Tuning a minibinder against a GIY-YIG nuclease family protein

One face of a helix, the strands beside it and a few nearby loops make up most of the surface this binder covers. The patch mixes hydrophobic and charged side chains, and it belongs to a GIY-YIG nuclease family protein from Enterobacterales. The binder has 64 residues, with two helices joined by an acidic loop.

Target sequence: MMEHLYIAKVRNIHTGTCYVKLGYSSNVIQRMKQLITHNIHFEYSEFQLFEHESKLIGYIHDERRVHNLFSRFRAGIRKNVMPDGNTECYDSLYRHDITTQLEKIGYHCIYDEAVEVMNPVNMFIWQ

Starting binder: NSKKRRRLRRRQEMLQQYDDAMEEDDDEDDDDDGDDDESRRRRRRERFIALMLSILQALINKAQ

Folding the sequences together gives this model.
């Protein structure tokens, strides 16, 4: 079993409104596939993956703790608009505050899509 | 070193997850969509594949 916390930009494709989502997965590749290929209302981008410096399991409890710390800043997306993860989204302005809190708990960003897209090798792929 | 071995093991597990995800995609080839929906579904699949390749390359580079 391999656990990750992830952060992503989430855009409502109908309104253009952008949020930041903090999520958990024990199979992050399948989760990203689901978010990218099966979602018809929201576009997920700017993924970051996080591993804890020492823990291998129990990431879901840390995710819950961070969500509780930021609960008053939730975006208020209705469940009928976003059936999965509607309570995990925040105004995009809180992304840095959330990542700072993850780092205080002991998480490191092991992959940052925005940084990797700017890598010269990866830019050839985008042509 | 135990940290290096941990990272290599996690990278191998992620490669397995990627292989499993790609096998699942092949099983869904027979969806009957219209031309515009087919184009959008193809672009999303390409986006996912590009993302996964970027992740795998980044993890390989750090293992060096």
């Amino acid at each position: 079993m391999m656990e990750h916390l992830y952060i992503a930009k989430v855009r409502n494709i109908h309104t253009g409104t952008c949020y930041v989502k903090l999520g958990y997965s024990s199979n992050v590749i399948q989760r990203m596939k689901q978010l990218i290929t099966h979602n018809i209302h929201f576009e997920y981008s700017e993924f970051q993956l996080f591993e804890h410096e020492s823990k291998l399991i129990g990431y879901i409890h840390d995710e819950r703790r961070v969500h509780n710390l930021f609960s008053r800043f939730r975006a208020g997306i209705r469940k009928n608009v976003m059936p999965d993860g509607n309570t995990e989204c925040y105004d995009s302005l809180y992304r840095h505050d959330i990542t700072t809190q993850l780092e205080k708990i002991g998480y490191h960003c092991i992959y940052d899509e925005a940084v990797e897209v700017m890598n010269p090798v990866n830019m050839f792929i985008w042509q | 070193n135990s940290k290096k071995r941990r990272r290599l093991r996690r990278r191998q597990e992620m490669l397995q997850q990627y292989d499993d995800a790609m096998e699942e995609d092949d099983d869904e080839d027979d969806d009957d969509d219209g031309d515009d929906d087919e184009s959008r579904r193809r672009r999303r699949r390409e986006r996912f594949i590009a993302l996964m390749l970027s992740i795998l390359q980044a993890l390989i580079n750090k293992a060096q």

All structures and binding effects here are computed, not measured. Each trial makes several replacements in the baseline, the best binder so far.

1. Is the variant with Glu13 to Ala and Leu51 to Met a stronger binder than the starting design? No, it is predicted to be weaker, and neither replacement is kept. The binder's Leu51, on its second helix, nestles among the target's Met32, Phe47, Tyr111 and Glu113, while Glu13, on its first, touches the target's Met2. The variant cannot be placed reliably, so it is only a guess that flexible methionine fits less well than branched leucine.

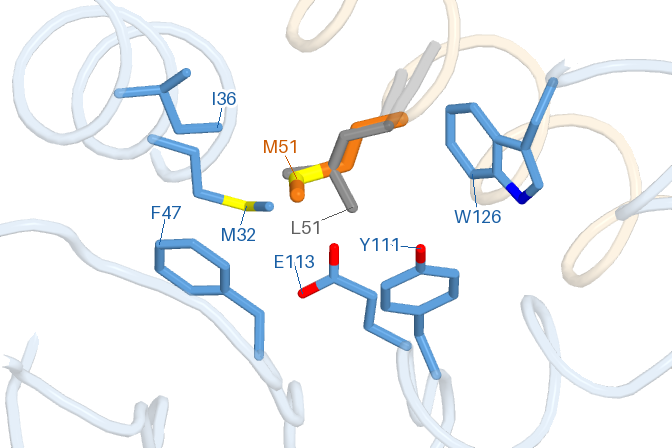
Leu51 to Met, with the old side chain gray, the new one orange, and target residues including Met32, Phe47 and Tyr111 blue. Dashes in these pictures mark polar contacts in a single prediction; a bond that most other predictions lack is treated as absent in the text.

2. What's the binding verdict on Glu13 to Ile and Asp25 to Trp? Favorable: predicted binding is stronger, and this becomes the baseline. Isoleucine keeps the contact with the target's Met2. In the loop, tryptophan trades a salt bridge to the target's Lys33 for packing against that lysine and Thr37. Both replacements put nonpolar surface against the target, which may explain the gain.

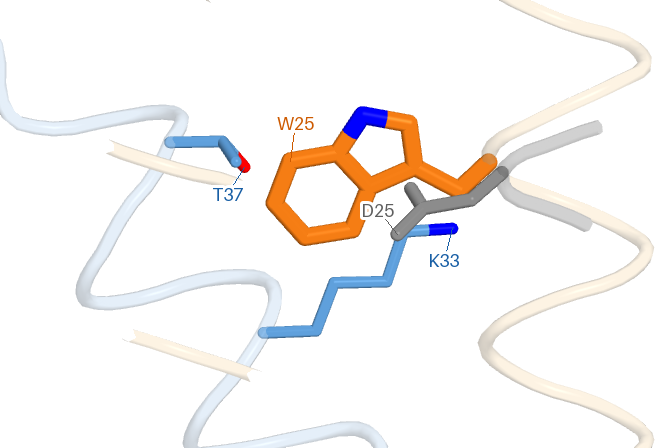
Asp25 to Trp beside the target's Lys33 and Thr37.

3. Would one expect weaker binding from Arg10 to His, Gln17 to Met, Glu24 to Asn and Leu59 to Ile? Yes, weaker binding is expected, so the baseline stays. Binder positions 10 and 24 lose salt bridges to the target's Glu51 and Lys33, although the binder's Arg6 picks up Glu51. Methionine keeps glutamine's neighbors, and position 59 has little contact to lose.

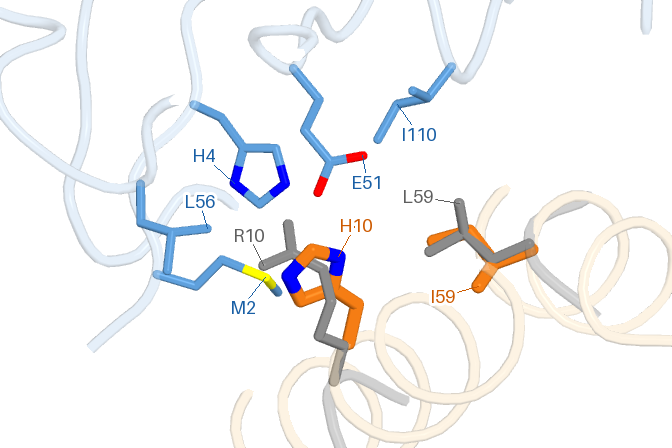
Arg10 to His and Leu59 to Ile, with the target's Met2, Glu51 and Ile110.

4. Should the combination of Glu24 to Gln, Asn61 to Arg and Lys62 to Leu be avoided? No, it boosts predicted binding and is carried forward. Glutamine keeps a hydrogen bond to the target's Gln30 but gives up the salt bridge to Lys33. Near the binder's end, arginine pairs with the target's Glu116, and leucine lies against its Ile110 without lysine's backbone hydrogen bond. The new charge pair and hydrophobic match plausibly outweigh the losses.

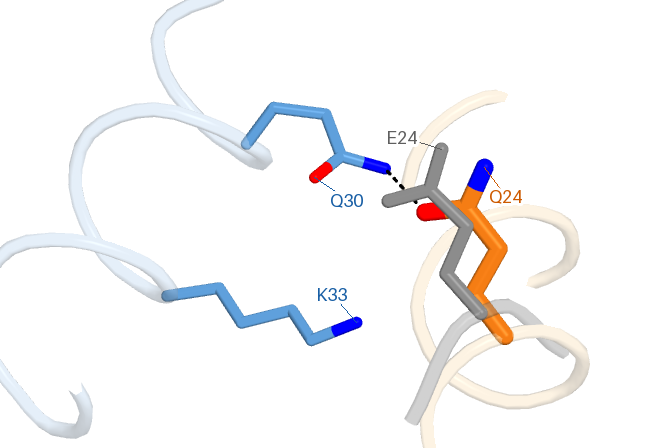
Glu24 to Gln near the target's Gln30 and Lys33.

5. After Ile13 to Met and Gln57 to Met, does the binder hold on more or less tightly? Less tightly, the model suggests, and both are dropped. The binder sits differently, with position 13 leaving the target's Met2. Position 57, previously without a steady partner, now meets the target's Met32, Ile36, Phe47 and Tyr111, largely the site that the binder's Leu51 fills in the baseline. An extra hydrophobic side chain may encourage a competing arrangement.

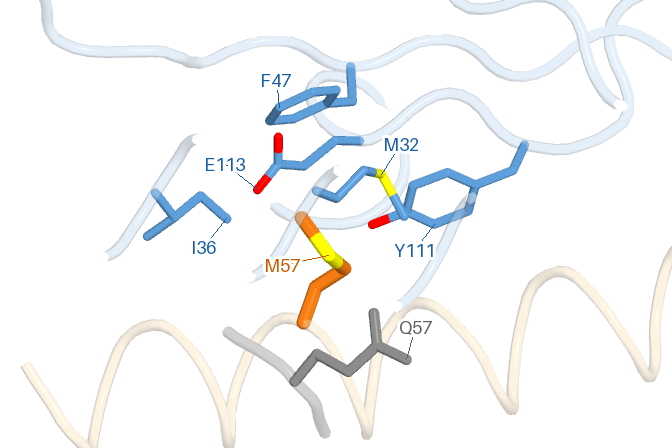
Gln57 to Met by the target's Met32, Phe47 and Tyr111, with the old binder overlaid on the new pose.

6. What would you expect from Ser39 to Ala, Ile55 to Val and Gln57 to Arg? Much weaker binding is predicted, so the baseline holds. Of the three original residues, only Ile55 steadily touches the target, at Met32, Leu49 and Tyr111. With no dependable structure for the variant, the contacts cannot say which replacement is responsible.

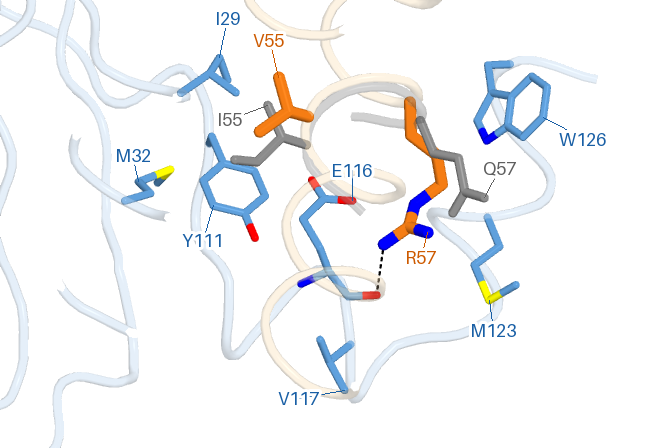
Gln57 to Arg and Ile55 to Val, with the target's Met32, Tyr111 and Glu116.

7. Do Arg10 to Lys, Ala21 to His, Leu59 to Trp and Ile60 to Tyr make a stronger binder? No, a far weaker one is predicted, and it is discarded. Lysine retains the salt bridge to the target's Glu51. Histidine presses on the target's Ile29, Gln30 and Lys33, tryptophan on its Ile110 and tyrosine on its Trp126. But the binder's Met14, Gln17 and Gln24 all lose contacts, suggesting that the added bulk unseats the first helix.

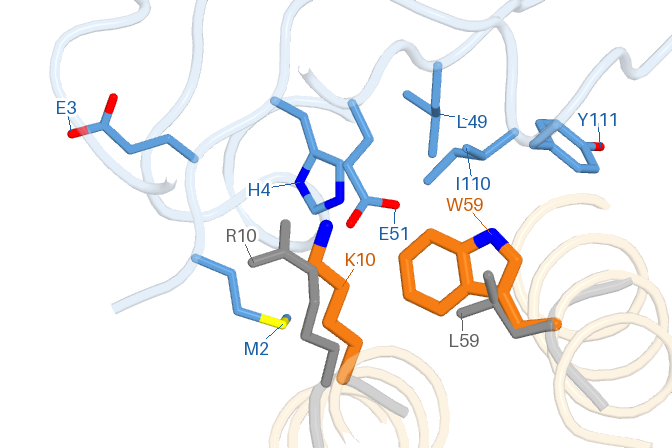
Arg10 to Lys and Leu59 to Trp, with the target's His4, Glu51 and Ile110.

8. What's the verdict on Arg10 to Lys, Leu51 to His and Met52 to Glu? Very unfavorable: computed binding falls sharply, and nothing is kept. The binder's Leu51 and Met52 normally cover the target's Ile29, Met32, Phe47 and Tyr111. No convincing complex emerges, but burying polar or charged groups on that oily surface would probably be costly.

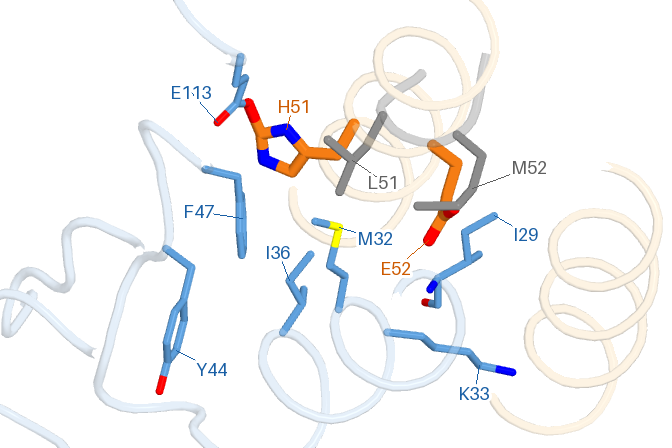
Leu51 to His and Met52 to Glu, with the target's Ile29, Met32 and Phe47.

9. Would one anticipate poorer binding with Ala21 to Val, Gln24 to Glu, Trp25 to Asn and Gln57 to Met? Yes, that is the prediction, and the baseline stands. The first three engage the target's Lys33 through packing, a salt bridge and a hydrogen bond, while methionine only grazes the target. Meanwhile the binder's Phe48, Ile55 and Leu62 each lose a hydrophobic contact, which the gains apparently cannot repay.

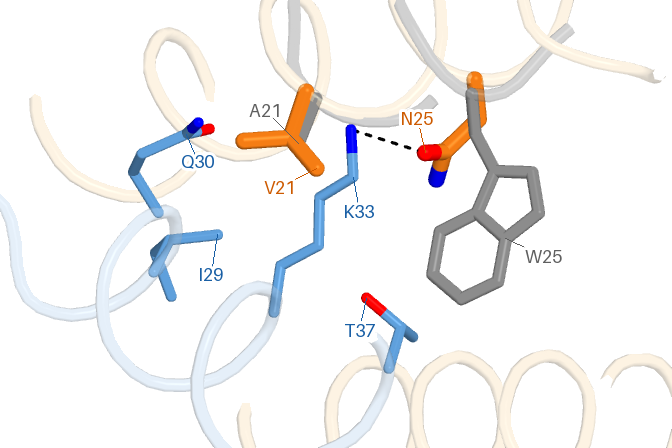
Ala21 to Val and Trp25 to Asn, with the target's Ile29, Gln30 and Lys33.

10. Should Glu28 to Gln with Leu62 to Ala be avoided? Yes, modelled binding drops, so the pair is left behind. Neutral glutamine loses a salt bridge from the loop to the target's Lys33, and alanine seems too short to reach the target's Ile110. Either loss could matter.

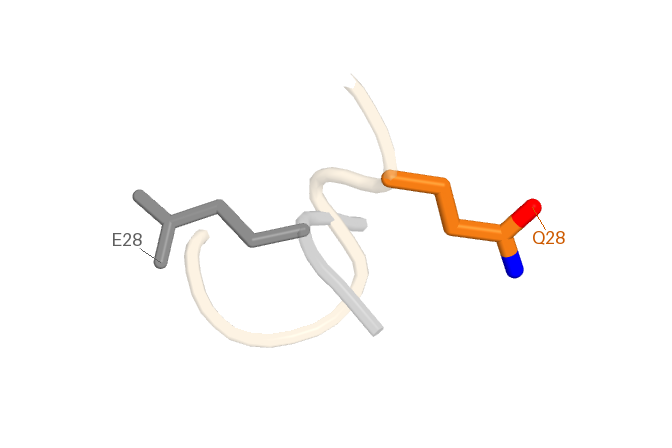
Glu28 to Gln, with the old binder overlaid on the new pose and no target residue near enough to draw.

11. After Ile13 to His, Ala21 to Gly, Glu28 to Asp and Phe48 to Ile, is binding tighter or looser? Far looser, by prediction, leaving the baseline unchanged. The binder shifts, and its positions 13, 21 and 28 have no steady partners. Isoleucine at 48 still meets the target's Lys33 and Ile36 but misses Ile29, which phenylalanine reaches. Glycine may also destabilize the first helix.

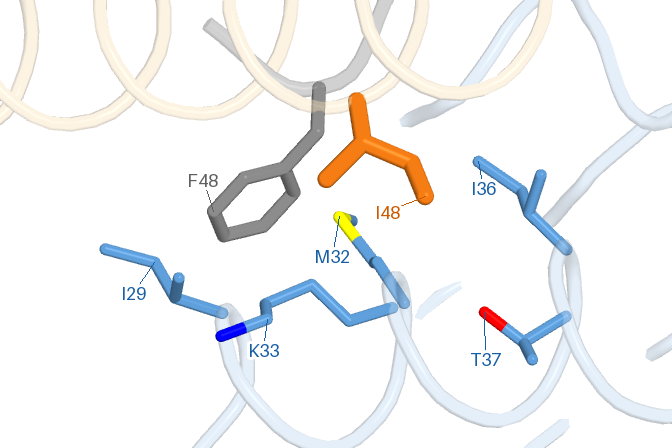
Phe48 to Ile, with the target's Ile29, Lys33 and Ile36.

12. What would you expect Met14 to Glu, Phe48 to Met and Ala58 to Gln to do? They greatly weaken predicted binding and are set aside. The original residues rest against the target's Met2, its helix around Lys33, and its Tyr111 and Glu116, respectively. The variant's placement is uncertain, though adding polarity while removing an aromatic ring could erode all these contacts.

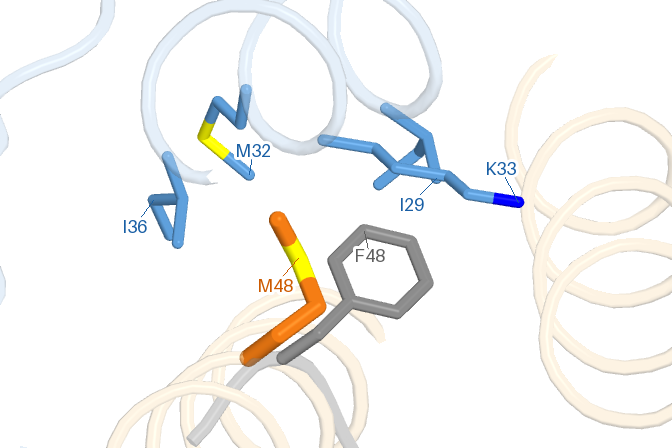
Phe48 to Met, with the target's Ile29, Met32, Lys33 and Ile36.

13. Is the variant with Ala21 to Leu and Phe48 to Leu stronger than the baseline? No, it is modelled as weaker and is not adopted. Leucine at 48 exchanges the target's Ile29 for Met32, while leucine at 21 leans on the target's Ile29 and Lys33. The binder's nearby Gln24 and Trp25 lose contacts, perhaps because the larger residue at 21 displaces the loop.

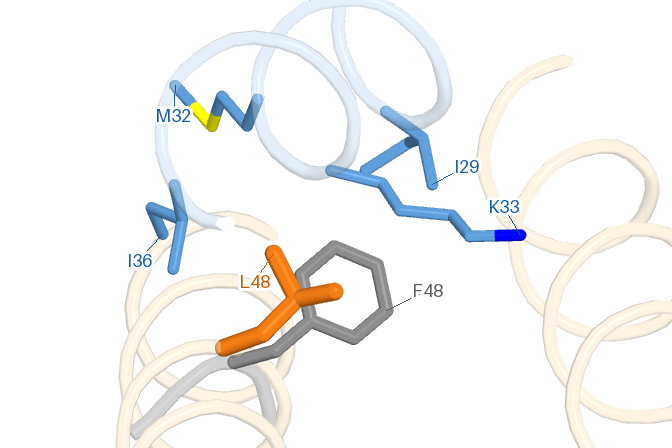
Phe48 to Leu, with the target's Ile29, Met32, Lys33 and Ile36.

14. What's the verdict on Arg6 to Tyr, Met14 to Ile, Leu51 to His and Ala58 to Leu? Unfavorable: predicted binding is far weaker, and the baseline remains. No trustworthy pose is found. Tyrosine cannot reproduce arginine's salt bridge to the target's Glu51, and histidine again seems a poor match for the target's Met32 and Phe47.

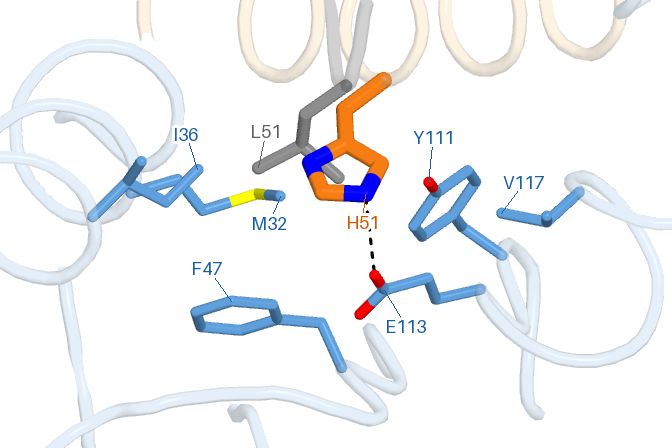
Leu51 to His, with the target's Met32, Phe47 and Tyr111.

15. Would one expect Gln17 to Val, Arg44 to Asp and Gln57 to Met to reduce binding? Yes, a reduction is expected, and none is retained. Binder position 17 leaves the target's Asn27 and Ile29, and position 44 loses hydrogen bonds to the target backbone at Ile36 and Thr37. As in trial 5, the binder lies differently, with its Met57 against the target's hydrophobic patch.

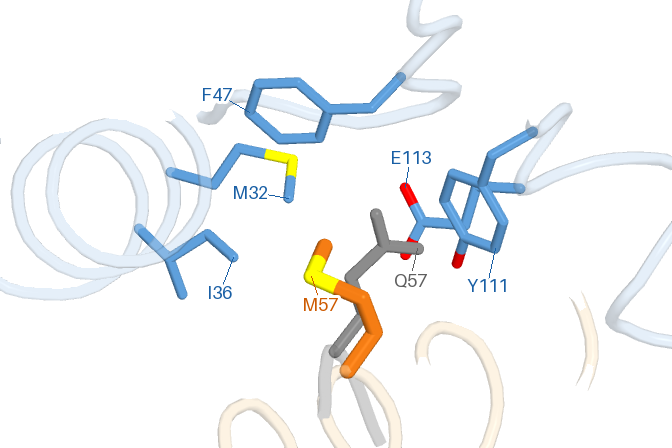
Gln57 to Met by the target's Met32, Ile36 and Phe47, with the old binder overlaid on the new pose.

16. Should Arg10 to Ile with Phe48 to Glu be avoided? Yes, predicted binding drops steeply, and both are rejected. Isoleucine cannot supply arginine's salt bridge to the target's Glu51 or its hydrogen bond to the Glu3 backbone. Glutamate would put charge beside the target's Ile29 and Ile36, a likely penalty, although there is no reliable structure to check.

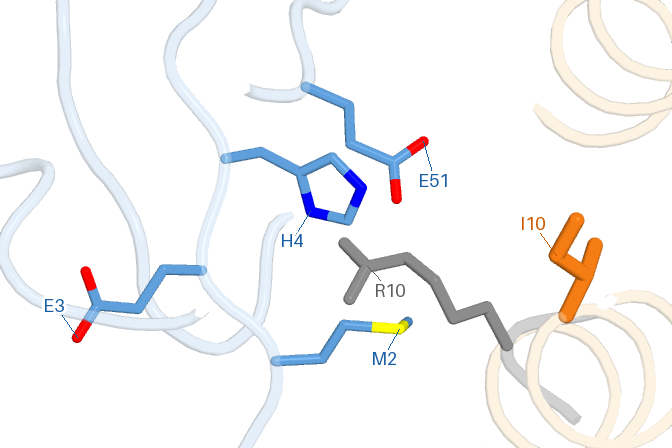
Arg10 to Ile near the target's Met2, Glu3 and Glu51, with the variant overlaid on the earlier pose.

17. After Arg10 to Asn, Asp35 to Pro, Met52 to Ala and Ile55 to Val, is binding tighter or looser? Tighter, the model predicts, making this the baseline. Asparagine keeps only the target's Met2, alanine keeps only its Ile29, and valine retains all of isoleucine's partners. Proline, in the loop, makes no lasting contact. New hydrogen bonds from the binder's Arg6 and Gln17 to the target's Tyr59 and Ser26 backbone may compensate. Valine also appears in trial 6, a warning against judging one replacement by its group.

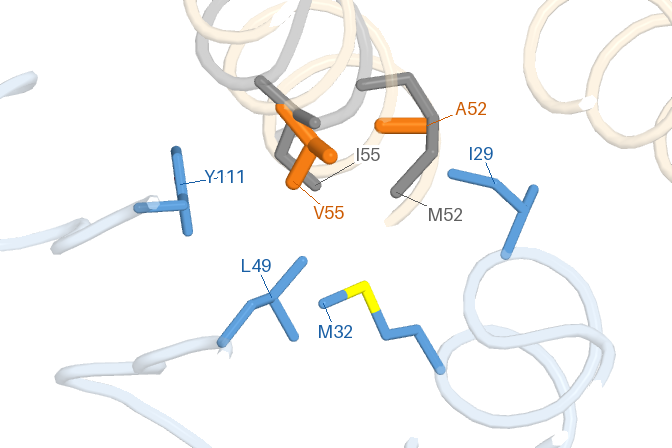
Ile55 to Val and Met52 to Ala, with the target's Ile29, Met32, Leu49 and Tyr111.

18. What would you expect from Arg45 to Asn and Ala63 to Asn? They strengthen predicted binding, and both are kept. Neither position has a steady partner beforehand, and afterward the binder's Asn45 merely brushes the target's Thr37. The effect may be indirect: the binder's Tyr18 now reaches the target's Ile29, and its Phe48 gains the target's Met32 and Ile36, although its Arg6 loses contacts.

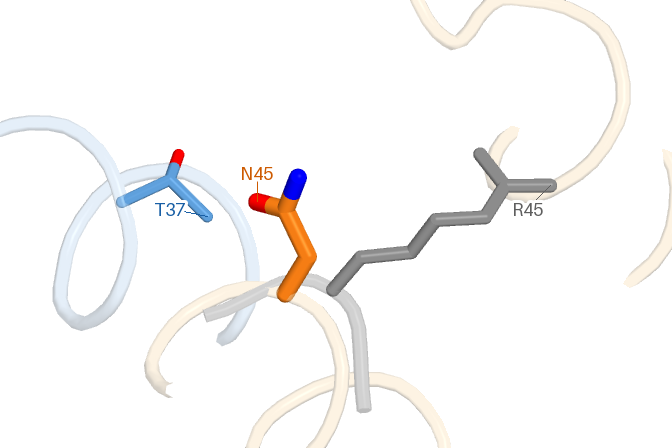
Arg45 to Asn beside the target's Thr37.

The best design combines trials 2, 4, 17 and 18, and is predicted to bind far better than the start, with a confidently modelled interface.

Final binder: NSKKRRRLRNRQIMLQQYDDAMEQWDDEDDDDDGPDDESRRRRRNERFIALALSVLQALIRLNQ

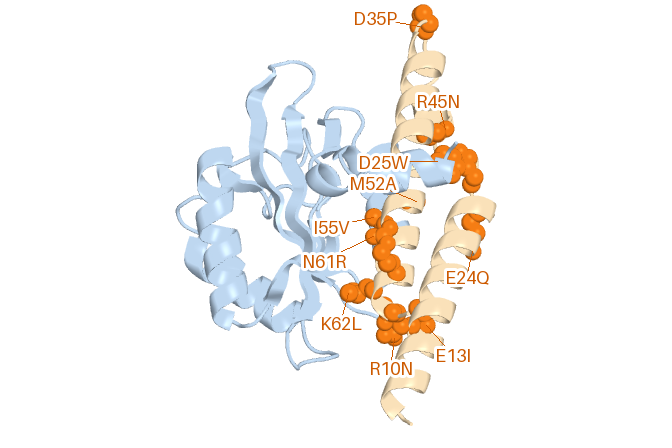
The final complex, with the target pale blue, the binder pale orange and side chains that differ from the start as orange spheres.

What does this target want? The predictions favor a hydrophobic core on the binder's second helix: aromatic Phe48 against the target's Ile29, Met32, Lys33 and Ile36, and aliphatic Leu51, Val55 and small Ala58 around the target's Tyr111. Beside this core, the binder's Arg47 and Arg61 pair with the target's Glu113 and Glu116, and its Ser54 hydrogen bonds to the target's Tyr111, though positions 47 and 54 are never varied. At the edges, nonpolar side chains suit binder positions 13 and 14 over the target's Met2, 25 over its Lys33 and 62 over its Ile110. A salt bridge from position 10 and a large side chain at 52 appear dispensable.

The predictions disfavor designs that replace the binder's Phe48 or Leu51, especially with polar residues, as well as those that enlarge Ala21 or Ala58 or put methionine at 57. Since no replacement is tested alone, these preferences are inferences from groups of changes.